The target is 3-hydroxyacyl-CoA dehydrogenase from Actinoplanes.

Target sequence: MGASGDAKLAVKRFVRMCVEVLNGYRPAAHLRRLTLPAEAAEVVAEGLAGARRVAEMRRSRRGGDRRLQRAAPVAVLKVHLCEPRTGAVEVAVALVTGERTWAMALRLELHKDAWCATTLRLI

Starting nanobody, numbered sequentially along the chain: QLQLVESGGGLVQAGGSMRLSCAASGSVPILLAGWHRQAPGKQRELVAAITSYGSFYDDSVKGRFTISRDNTKNTVYLQMNSLKVEDTAVYYCARYAGSGRGLYDYWGQGTQVTVSS

The two are predicted to dock like this:
Amino acid sequence: MGASGDAKLAVKRFVRMCVEVLNGYRPAAHLRRLTLPAEAAEVVAEGLAGARRVAEMRRSRRGGDRRLQRAAPVAVLKVHLCEPRTGAVEVAVALVTGERTWAMALRLELHKDAWCATTLRLI
Amino acid sequence: QLQLVESGGGLVQAGGSMRLSCAASGSVPILLAGWHRQAPGKQRELVAAITSYGSFYDDSVKGRFTISRDNTKNTVYLQMNSLKVEDTAVYYCARYAGSGRGLYDYWGQGTQVTVSS
């Protein structure tokens, strides 16, 4: 059974919120709203760590490449989904910040008719 | 438990080519496999990644490096062409895999690539 329209919408919503957190437009704590309660502390911590990394990259990349001086926002390049079982989706997201490419790996699960994030890894 | 072993690093002249291999022990579903590098005094950064749907690259290596996989050997490769001195780094392979309870990351020990002018 492939990913449902509801699962795809939930992934889009969570990825958008993650990108807002990474860009500093939203506190990492807001990720809790879309995350299974038992997993929320770890997901929020990962979001906060990611936001710190982005802030550090923007401060330290002034080493002579003029494109990096403009503090380009984090953007999504690609999203890849797979469904390892019914009620679970795993997602790889390619991200770019200036010239640096990095990625998110994440998992959402269906609980009580709501799709909730359970895992976030920034790589 | 998944163990990753890199091989293929070493010394190469600028303009040369090198191929890194990352063999995995064990068989688990893989969401994403990747190569990262860490140059002295810098943070570890993603170089290339591959999924079942395609690959993506850092701009600094696009057109010169190619990530690929051989599922029969459970191995991921990084072909590096037109090497530059700035590609000098320790290269790490990584795999991101589900275990039914979440995603786990697995890392190799790293292999040194040194590009001399």
């Amino acid at each position: 059974m492939g990913a449902s329209g509801d699962a795809k919408l939930a992934v889009k919503r969570f990825v958008r919120m993650c990108v807002e957190v990474l860009n500093g437009y939203r506190p990492a704590a807001h990720l809790r709203r879309l995350t299974l309660p038992a997993e929320a502390a770890e997901v929020v911590a990962e979001g906060l760590a990611g936001a710190r990394r982005v802030a550090e990259m923007r401060r330290s990349r002034r080493g002579g490449d003029r494109r990096l001086q403009r503090a380009a926002p984090v953007a999504v390049l690609k999203v890849h989904l797979c469904e390892p079982r019914t009620g679970a989706v795993e997602v790889a997201v390619a991200l770019v910040t200036g010239e640096r490419t990095w990625a998110m790996a994440l998992r959402l699960e269906l609980h009580k008719d709501a799709w909730c994030a359970t895992t976030l890894r920034l790589i | 438990q998944l163990q990753l072993v890199e091989s293929g690093g070493g010394l190469v002249q600028a303009g040369g080519s090198m191929r890194l291999s990352c063999a995995a022990s064990g068989s688990v579903p893989i969401l994403l496999a990747g190569w990262h590098r860490q140059a002295p005094g810098k943070q570890r950064e993603l170089v290339a990644a591959i999924t079942s749907y395609g690959s993506f690259y850092d701009d600094s290596v696009k057109g010169r490096f190619t990530i690929s996989r051989d599922n029969t050997k459970n191995t991921v490769y990084l072909q590096m062409n037109s090497l530059k001195v700035e590609d000098t780094a320790v290269y790490y392979c990584a795999r991101y895999a589900g275990s039914g309870r979440g995603l786990y990351d697995y890392w190799g020990q790293g292999t040194q690539v040194t590009v001399s002018s």

Every structure and outcome described here is a model's prediction, not an experimental measurement.

The G98T variant shows essentially unchanged predicted binding. In the binder's CDR3, G98 only grazes target E90, whereas threonine rests against it and forms a hydrogen bond. Elsewhere, the binder gains contacts with target T119 and R121 but loses packing on A92 and T101, so the changes may cancel. The starting sequence remains the working design.

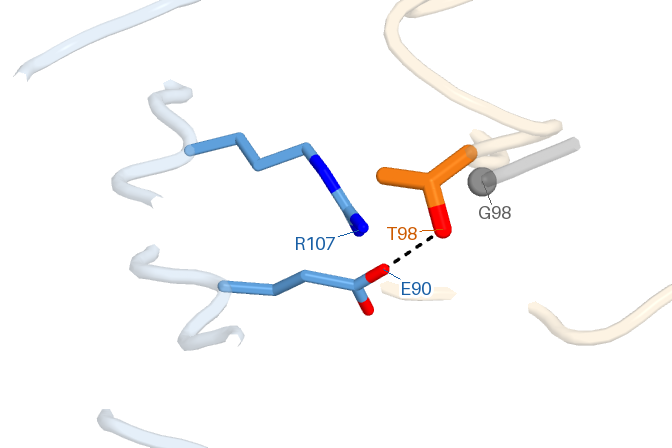
G98T beside target E90 and R107, with the old side chain in gray, the new one in orange and target residues in blue. The close-ups each come from a single predicted structure, whose polar contacts are dashed; a bond that most other predictions lack is treated as absent in the text.

The D58T variant is dropped; it is predicted to bind far worse. In CDR2, binder D58 lies against target T101 and hydrogen bonds to its backbone. The threonine variant cannot be placed reliably, so its contacts are unknown. A short, branched, neutral side chain may be unable to reproduce the carboxylate's hydrogen bond.

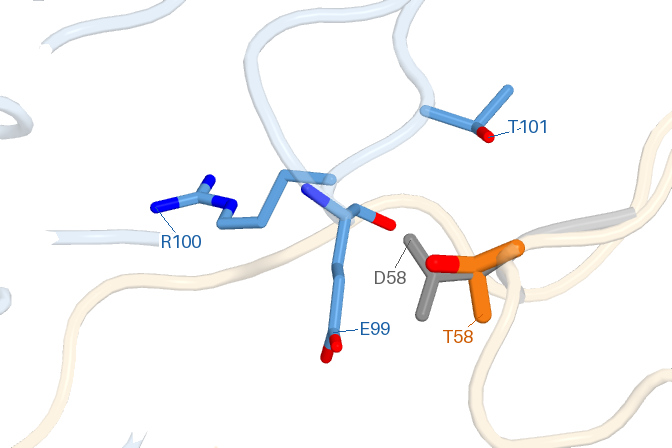
D58T laid onto the earlier design's pose, near target E99, R100 and T101.

Our model suggests that D105Y strongly hinders recognition of the target. Binder D105, in CDR3, forms a salt bridge with target R121, and tyrosine leaves the model without a dependable pose. Either the lost charge or the added bulk could be responsible. D105 stays.

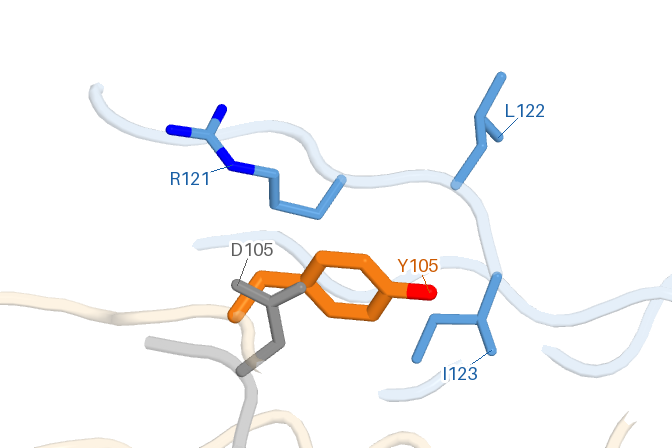
D105Y with target R121, L122 and I123.

The Y53Q variant shows much better predicted binding and becomes the working design. Tyrosine at this CDR2 position packs against target H80. Glutamine keeps that contact and adds a hydrogen bond to the backbone of target L81, while binder L31, L32 and R101 gain packing on target A105, I123 and L36, respectively. The benefit could come from the new bond, or from removing a ring that keeps the binder from settling.

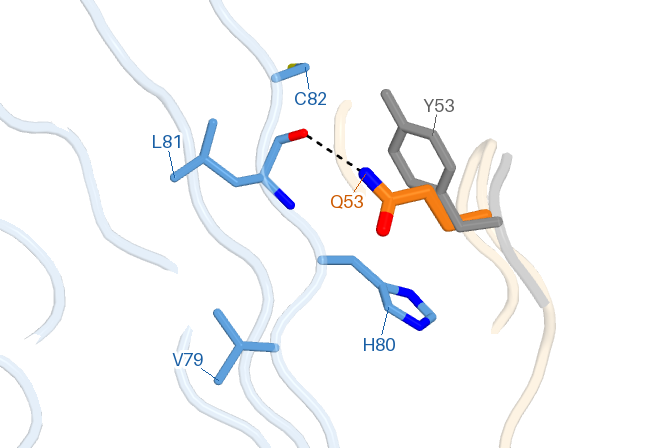
Y53Q with target V79, H80, L81 and C82.

The L103T variant is dropped; its modelled binding is far worse. In the working design, CDR3 residue L103 touches target E90, A105, L106, R107 and T119, and makes a backbone hydrogen bond to T119. Threonine gives no trustworthy pose. Being shorter and more polar, it probably cannot cover this stretch of strand surface as leucine does.

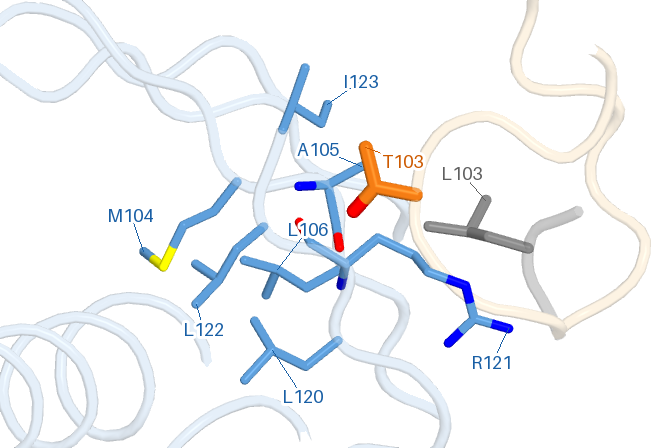
L103T laid onto the earlier design's pose, near target A105, L106, R121 and I123.

Our model suggests that Q53F greatly weakens recognition, so Q53 stays. Phenylalanine still meets target H80, but its side chain cannot hydrogen bond to L81. Binder S55 also loses its backbone hydrogen bond to target K78, and binder R101 loses contacts with target L36 and T118. With both tyrosine and phenylalanine trailing glutamine, an aromatic ring looks poorly suited here.

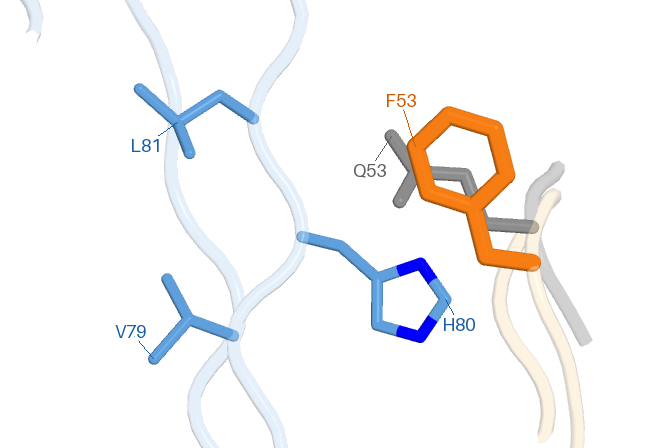
Q53F with target V79, H80 and L81.

The G102Y variant shows about the same computed binding. Binder G102, in CDR3, makes only glancing contact with target R107 and T119. Tyrosine reaches E39 on a target helix, adding packing and a hydrogen bond. These bring no clear benefit, perhaps because the glutamate is equally well served by water. The mutation is not carried forward.

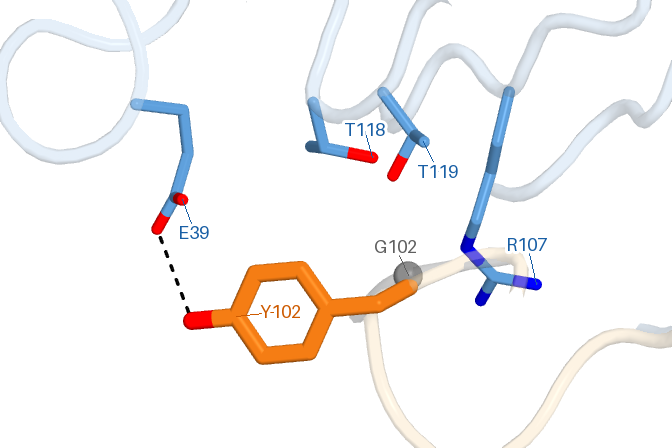
G102Y with target E39, R107, T118 and T119.

The F56M variant is dropped; it is expected to bind far worse. In CDR2, binder F56 covers target A94 and A103, whose small side chains leave room for a flat ring. Methionine keeps A94 but touches H80 instead of A103, and the binder also loses contacts with target I123, R107 and L36. Hydrophobicity alone seems insufficient at this position.

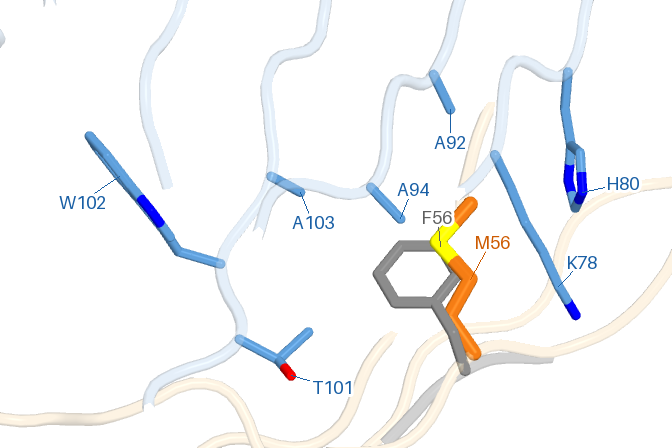
F56M with target H80, A94, A103 and their neighbors.

Our model suggests that F56N severely hinders recognition, and F56 stays. No reliable pose emerges with asparagine. A small polar amide is probably a poor substitute for a ring lying over the methyl groups of target A94 and A103.

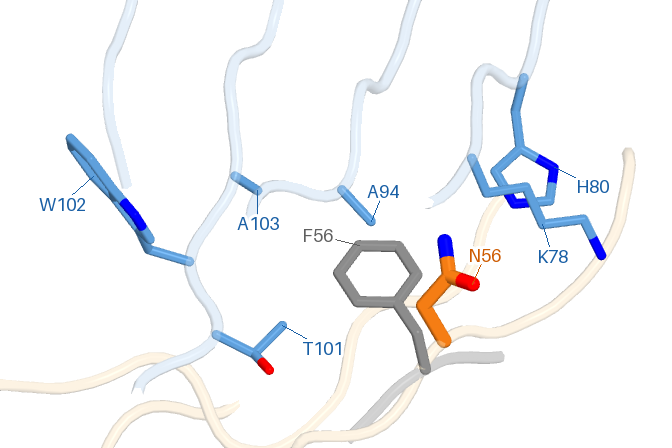
F56N among target residues including A94, T101, W102 and A103.

The Y57G variant shows better predicted binding and joins Y53Q in the working design. This CDR2 residue makes a backbone hydrogen bond to target T101 both before and after the mutation, so the contacts do not explain the gain. Glycine's freedom may let the backbone fit more comfortably, but that is conjecture.

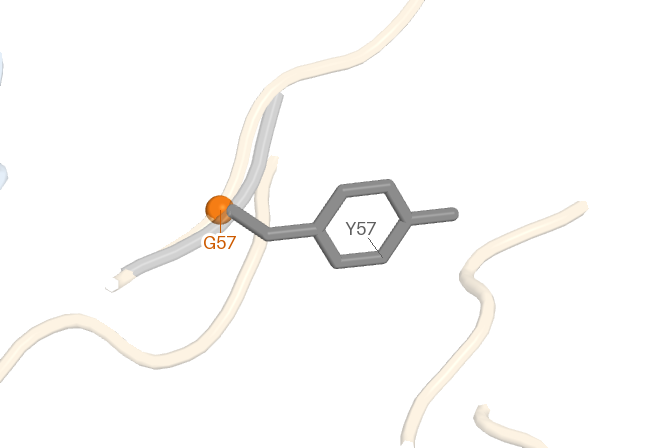
Y57G, with no target residue close enough to be drawn.

The Q53Y variant is dropped; it is predicted to bind far worse. Restoring tyrosine preserves packing on target H80 but removes the hydrogen bond to L81. Binder T51 loses its hydrogen bond to target H80, and binder L32 and L103 lose packing on target I123 and E90. A new contact between binder F56 and target T101 evidently does not compensate.

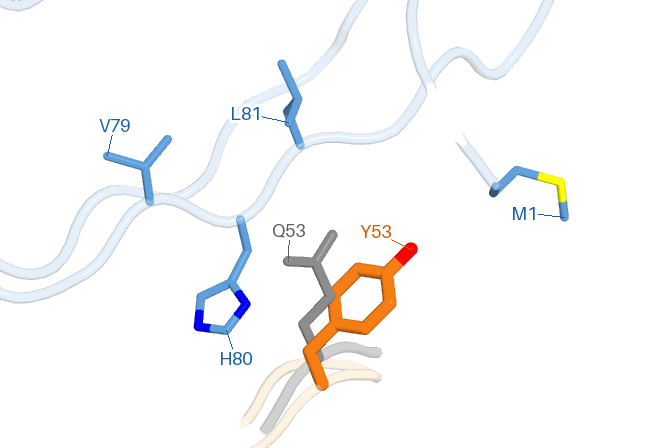
Q53Y with target M1, V79, H80 and L81.

Our model suggests that G98E strongly impairs recognition, so it is set aside. Glycine only brushes target E90 and R107. Glutamate forms salt bridges with target R85 and R107, but also brings its negative charge close to E90. Repulsion and the cost of stripping water from a charged group may outweigh the new pairings.

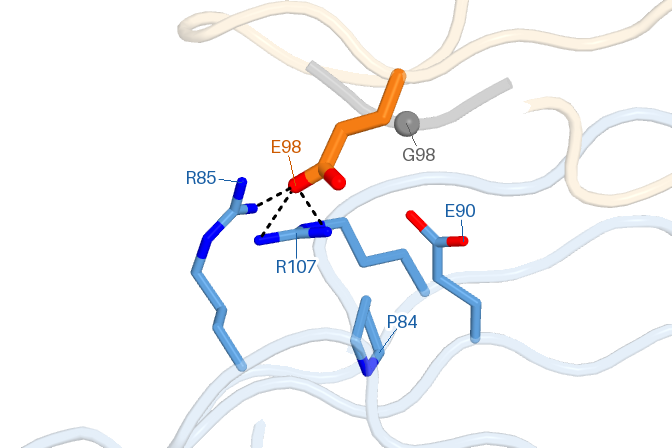
G98E with target P84, R85, E90 and R107.

The Q53F variant, now made alongside G57, shows poorer predicted binding and is not kept. Packing on target H80 persists, and the only contact lost is the hydrogen bond to the L81 backbone. This comparison cannot separate the cost of losing that bond from the cost of accommodating a ring.

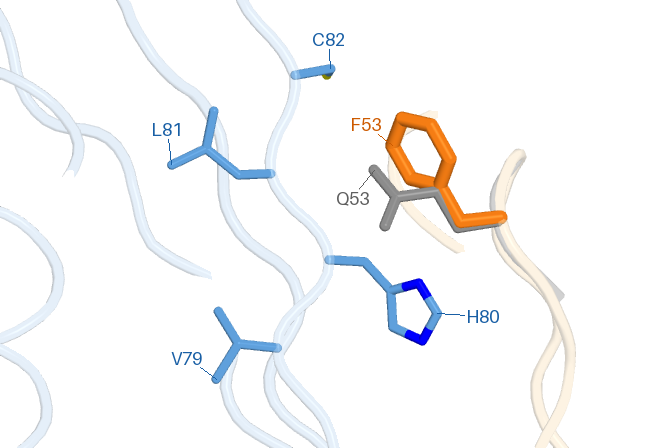
Q53F with target V79, H80, L81 and C82.

The Q53G variant brings no real gain or loss in modelled binding. Glycine gives up the bond to target L81 and nearly all contact with H80, while binder S52 replaces T51 as a hydrogen bond partner for that histidine. Glutamine's own contacts thus appear dispensable, which suggests that the aromatic residues suffer mainly from their bulk. The working design keeps Q53.

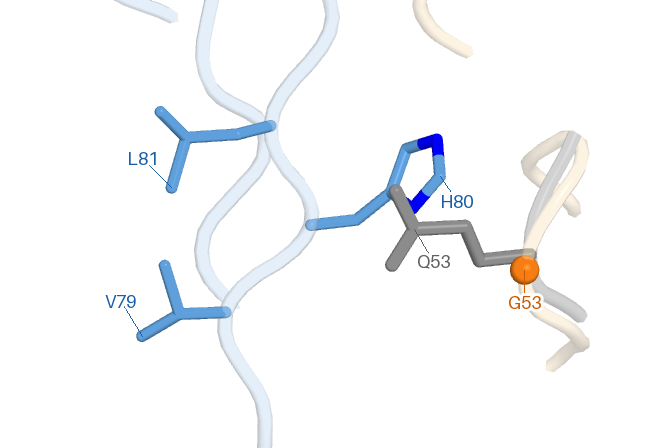
Q53G with target V79, H80 and L81.

Our model suggests that F56V greatly hinders recognition. Valine touches target A94 and T101 but no longer covers A103, although binder Y96 gains a contact with target A105. Like methionine, valine is hydrophobic without offering a broad, flat face, so shape probably matters here. F56 is retained.

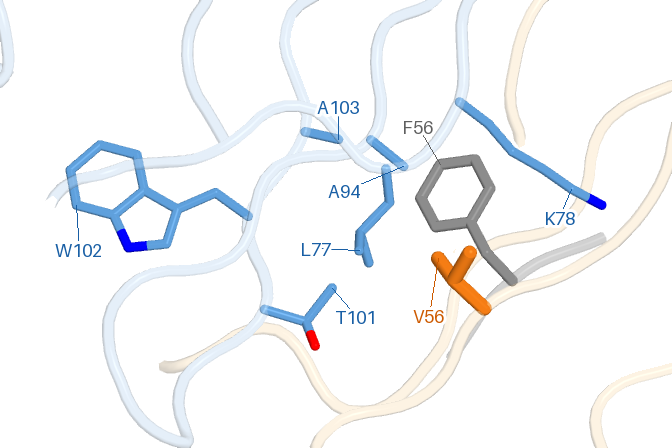
F56V among target residues including K78, A94, T101 and A103.

The G98K variant shows much poorer predicted binding and is discarded. Where glycine made little contact, lysine presses against target R107, putting two positive charges together. Binder L103 loses packing on target E90 and R107, and binder L31 loses target A92. Because the site is flanked by both an acid and a base, a charge of either sign is likely to meet repulsion.

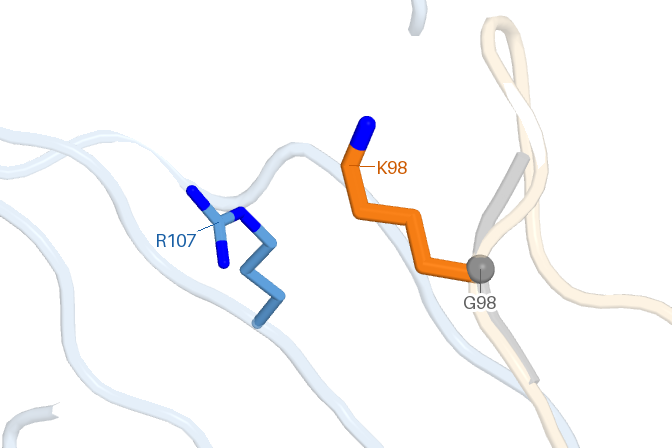
G98K near target R107, with the old binder laid onto the new pose.

The L103R variant is dropped; it is computed to bind worse. Leucine's packing across target E90, A105, L106, R107 and T119 disappears, as does its backbone hydrogen bond, and arginine finds no lasting partner. Together with the threonine result, this points to a need for a sizeable hydrophobic side chain.

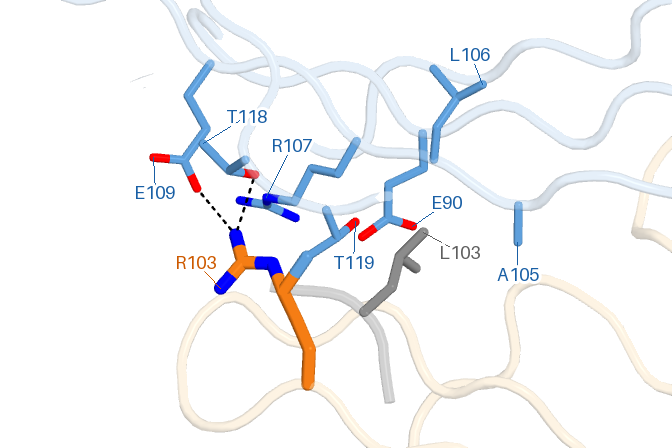
L103R among target residues including E90, A105, L106, R107 and T119.

Our model suggests that G98F enhances recognition of the target, and it enters the working design. In place of glycine's faint contacts, phenylalanine lies against target E90, A105, L106, R107 and T119. Binder L103, which had covered that patch, now sits on target A105 and R121. Binder R101 gains a salt bridge with target E39 and a backbone hydrogen bond to T119, while binder L32 and H36 lose target I123. An uncharged ring plausibly fills the space more fully than threonine, without the repulsion faced by glutamate or lysine.

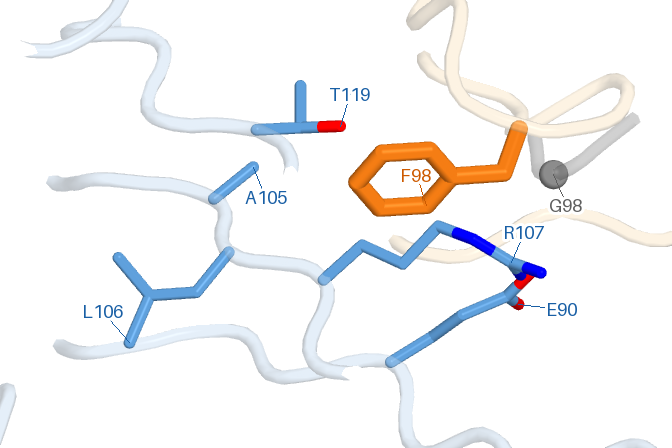
G98F with target E90, A105, L106, R107 and T119.

The L103W variant shows roughly unchanged predicted binding, so L103 stays. Tryptophan keeps the packing on target A105 and R121 and extends to I123, but loses the backbone hydrogen bond to R121. Binder G100 gains a backbone hydrogen bond to target R107, while binder L31 loses target A105 and binder D105 loses its salt bridge with target R121. A larger hydrophobic residue seems tolerated, with gains offsetting losses.

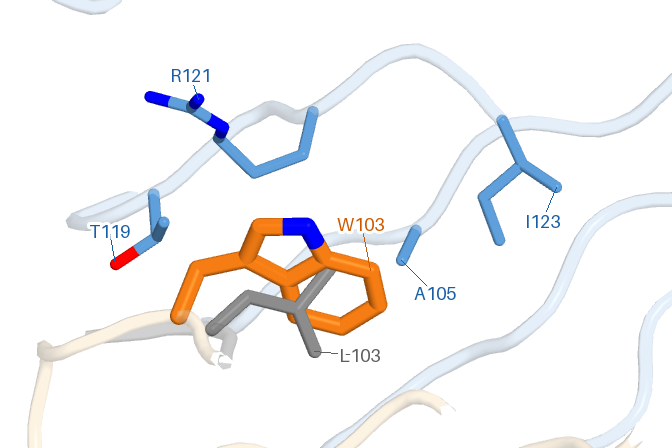
L103W with target A105, T119, R121 and I123.

The best design overall is Y53Q/Y57G/G98F. It has a confidently modelled interface and is predicted to bind far better than the starting nanobody.

Final sequence: QLQLVESGGGLVQAGGSMRLSCAASGSVPILLAGWHRQAPGKQRELVAAITSQGSFGDDSVKGRFTISRDNTKNTVYLQMNSLKVEDTAVYYCARYAFSGRGLYDYWGQGTQVTVSS

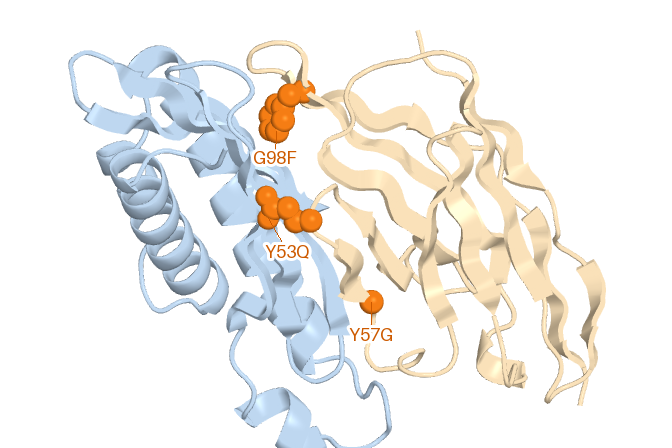
The whole final complex, with the target in pale blue, the binder in pale orange and the side chains that differ from the start as orange spheres.

The predictions favor a binder that covers the target's strands with hydrophobic side chains and secures them with backbone hydrogen bonds. In CDR2, this means phenylalanine at 56 over target A94 and A103, and aspartate at 58, which bonds to the backbone of target T101 and pairs with R100. Glycine is preferred to tyrosine at binder position 57, and position 53 accepts glutamine or glycine.

In CDR3, the predictions favor phenylalanine at 98 between target E90 and R107, a large hydrophobic residue such as leucine or tryptophan at 103, and aspartate over tyrosine at 105, facing target R121. Binder L31, E45 and R101 also contact the target, though their preferences are untested.

The binder changes that the predictions disfavor are aromatic rings at 53, smaller or more flexible replacements at 56, threonine at 58, either charge at 98, and small polar or charged residues at 103. An added hydrogen bond or salt bridge does not by itself improve predicted binding, as the side chain also has to suit the space and charges around it.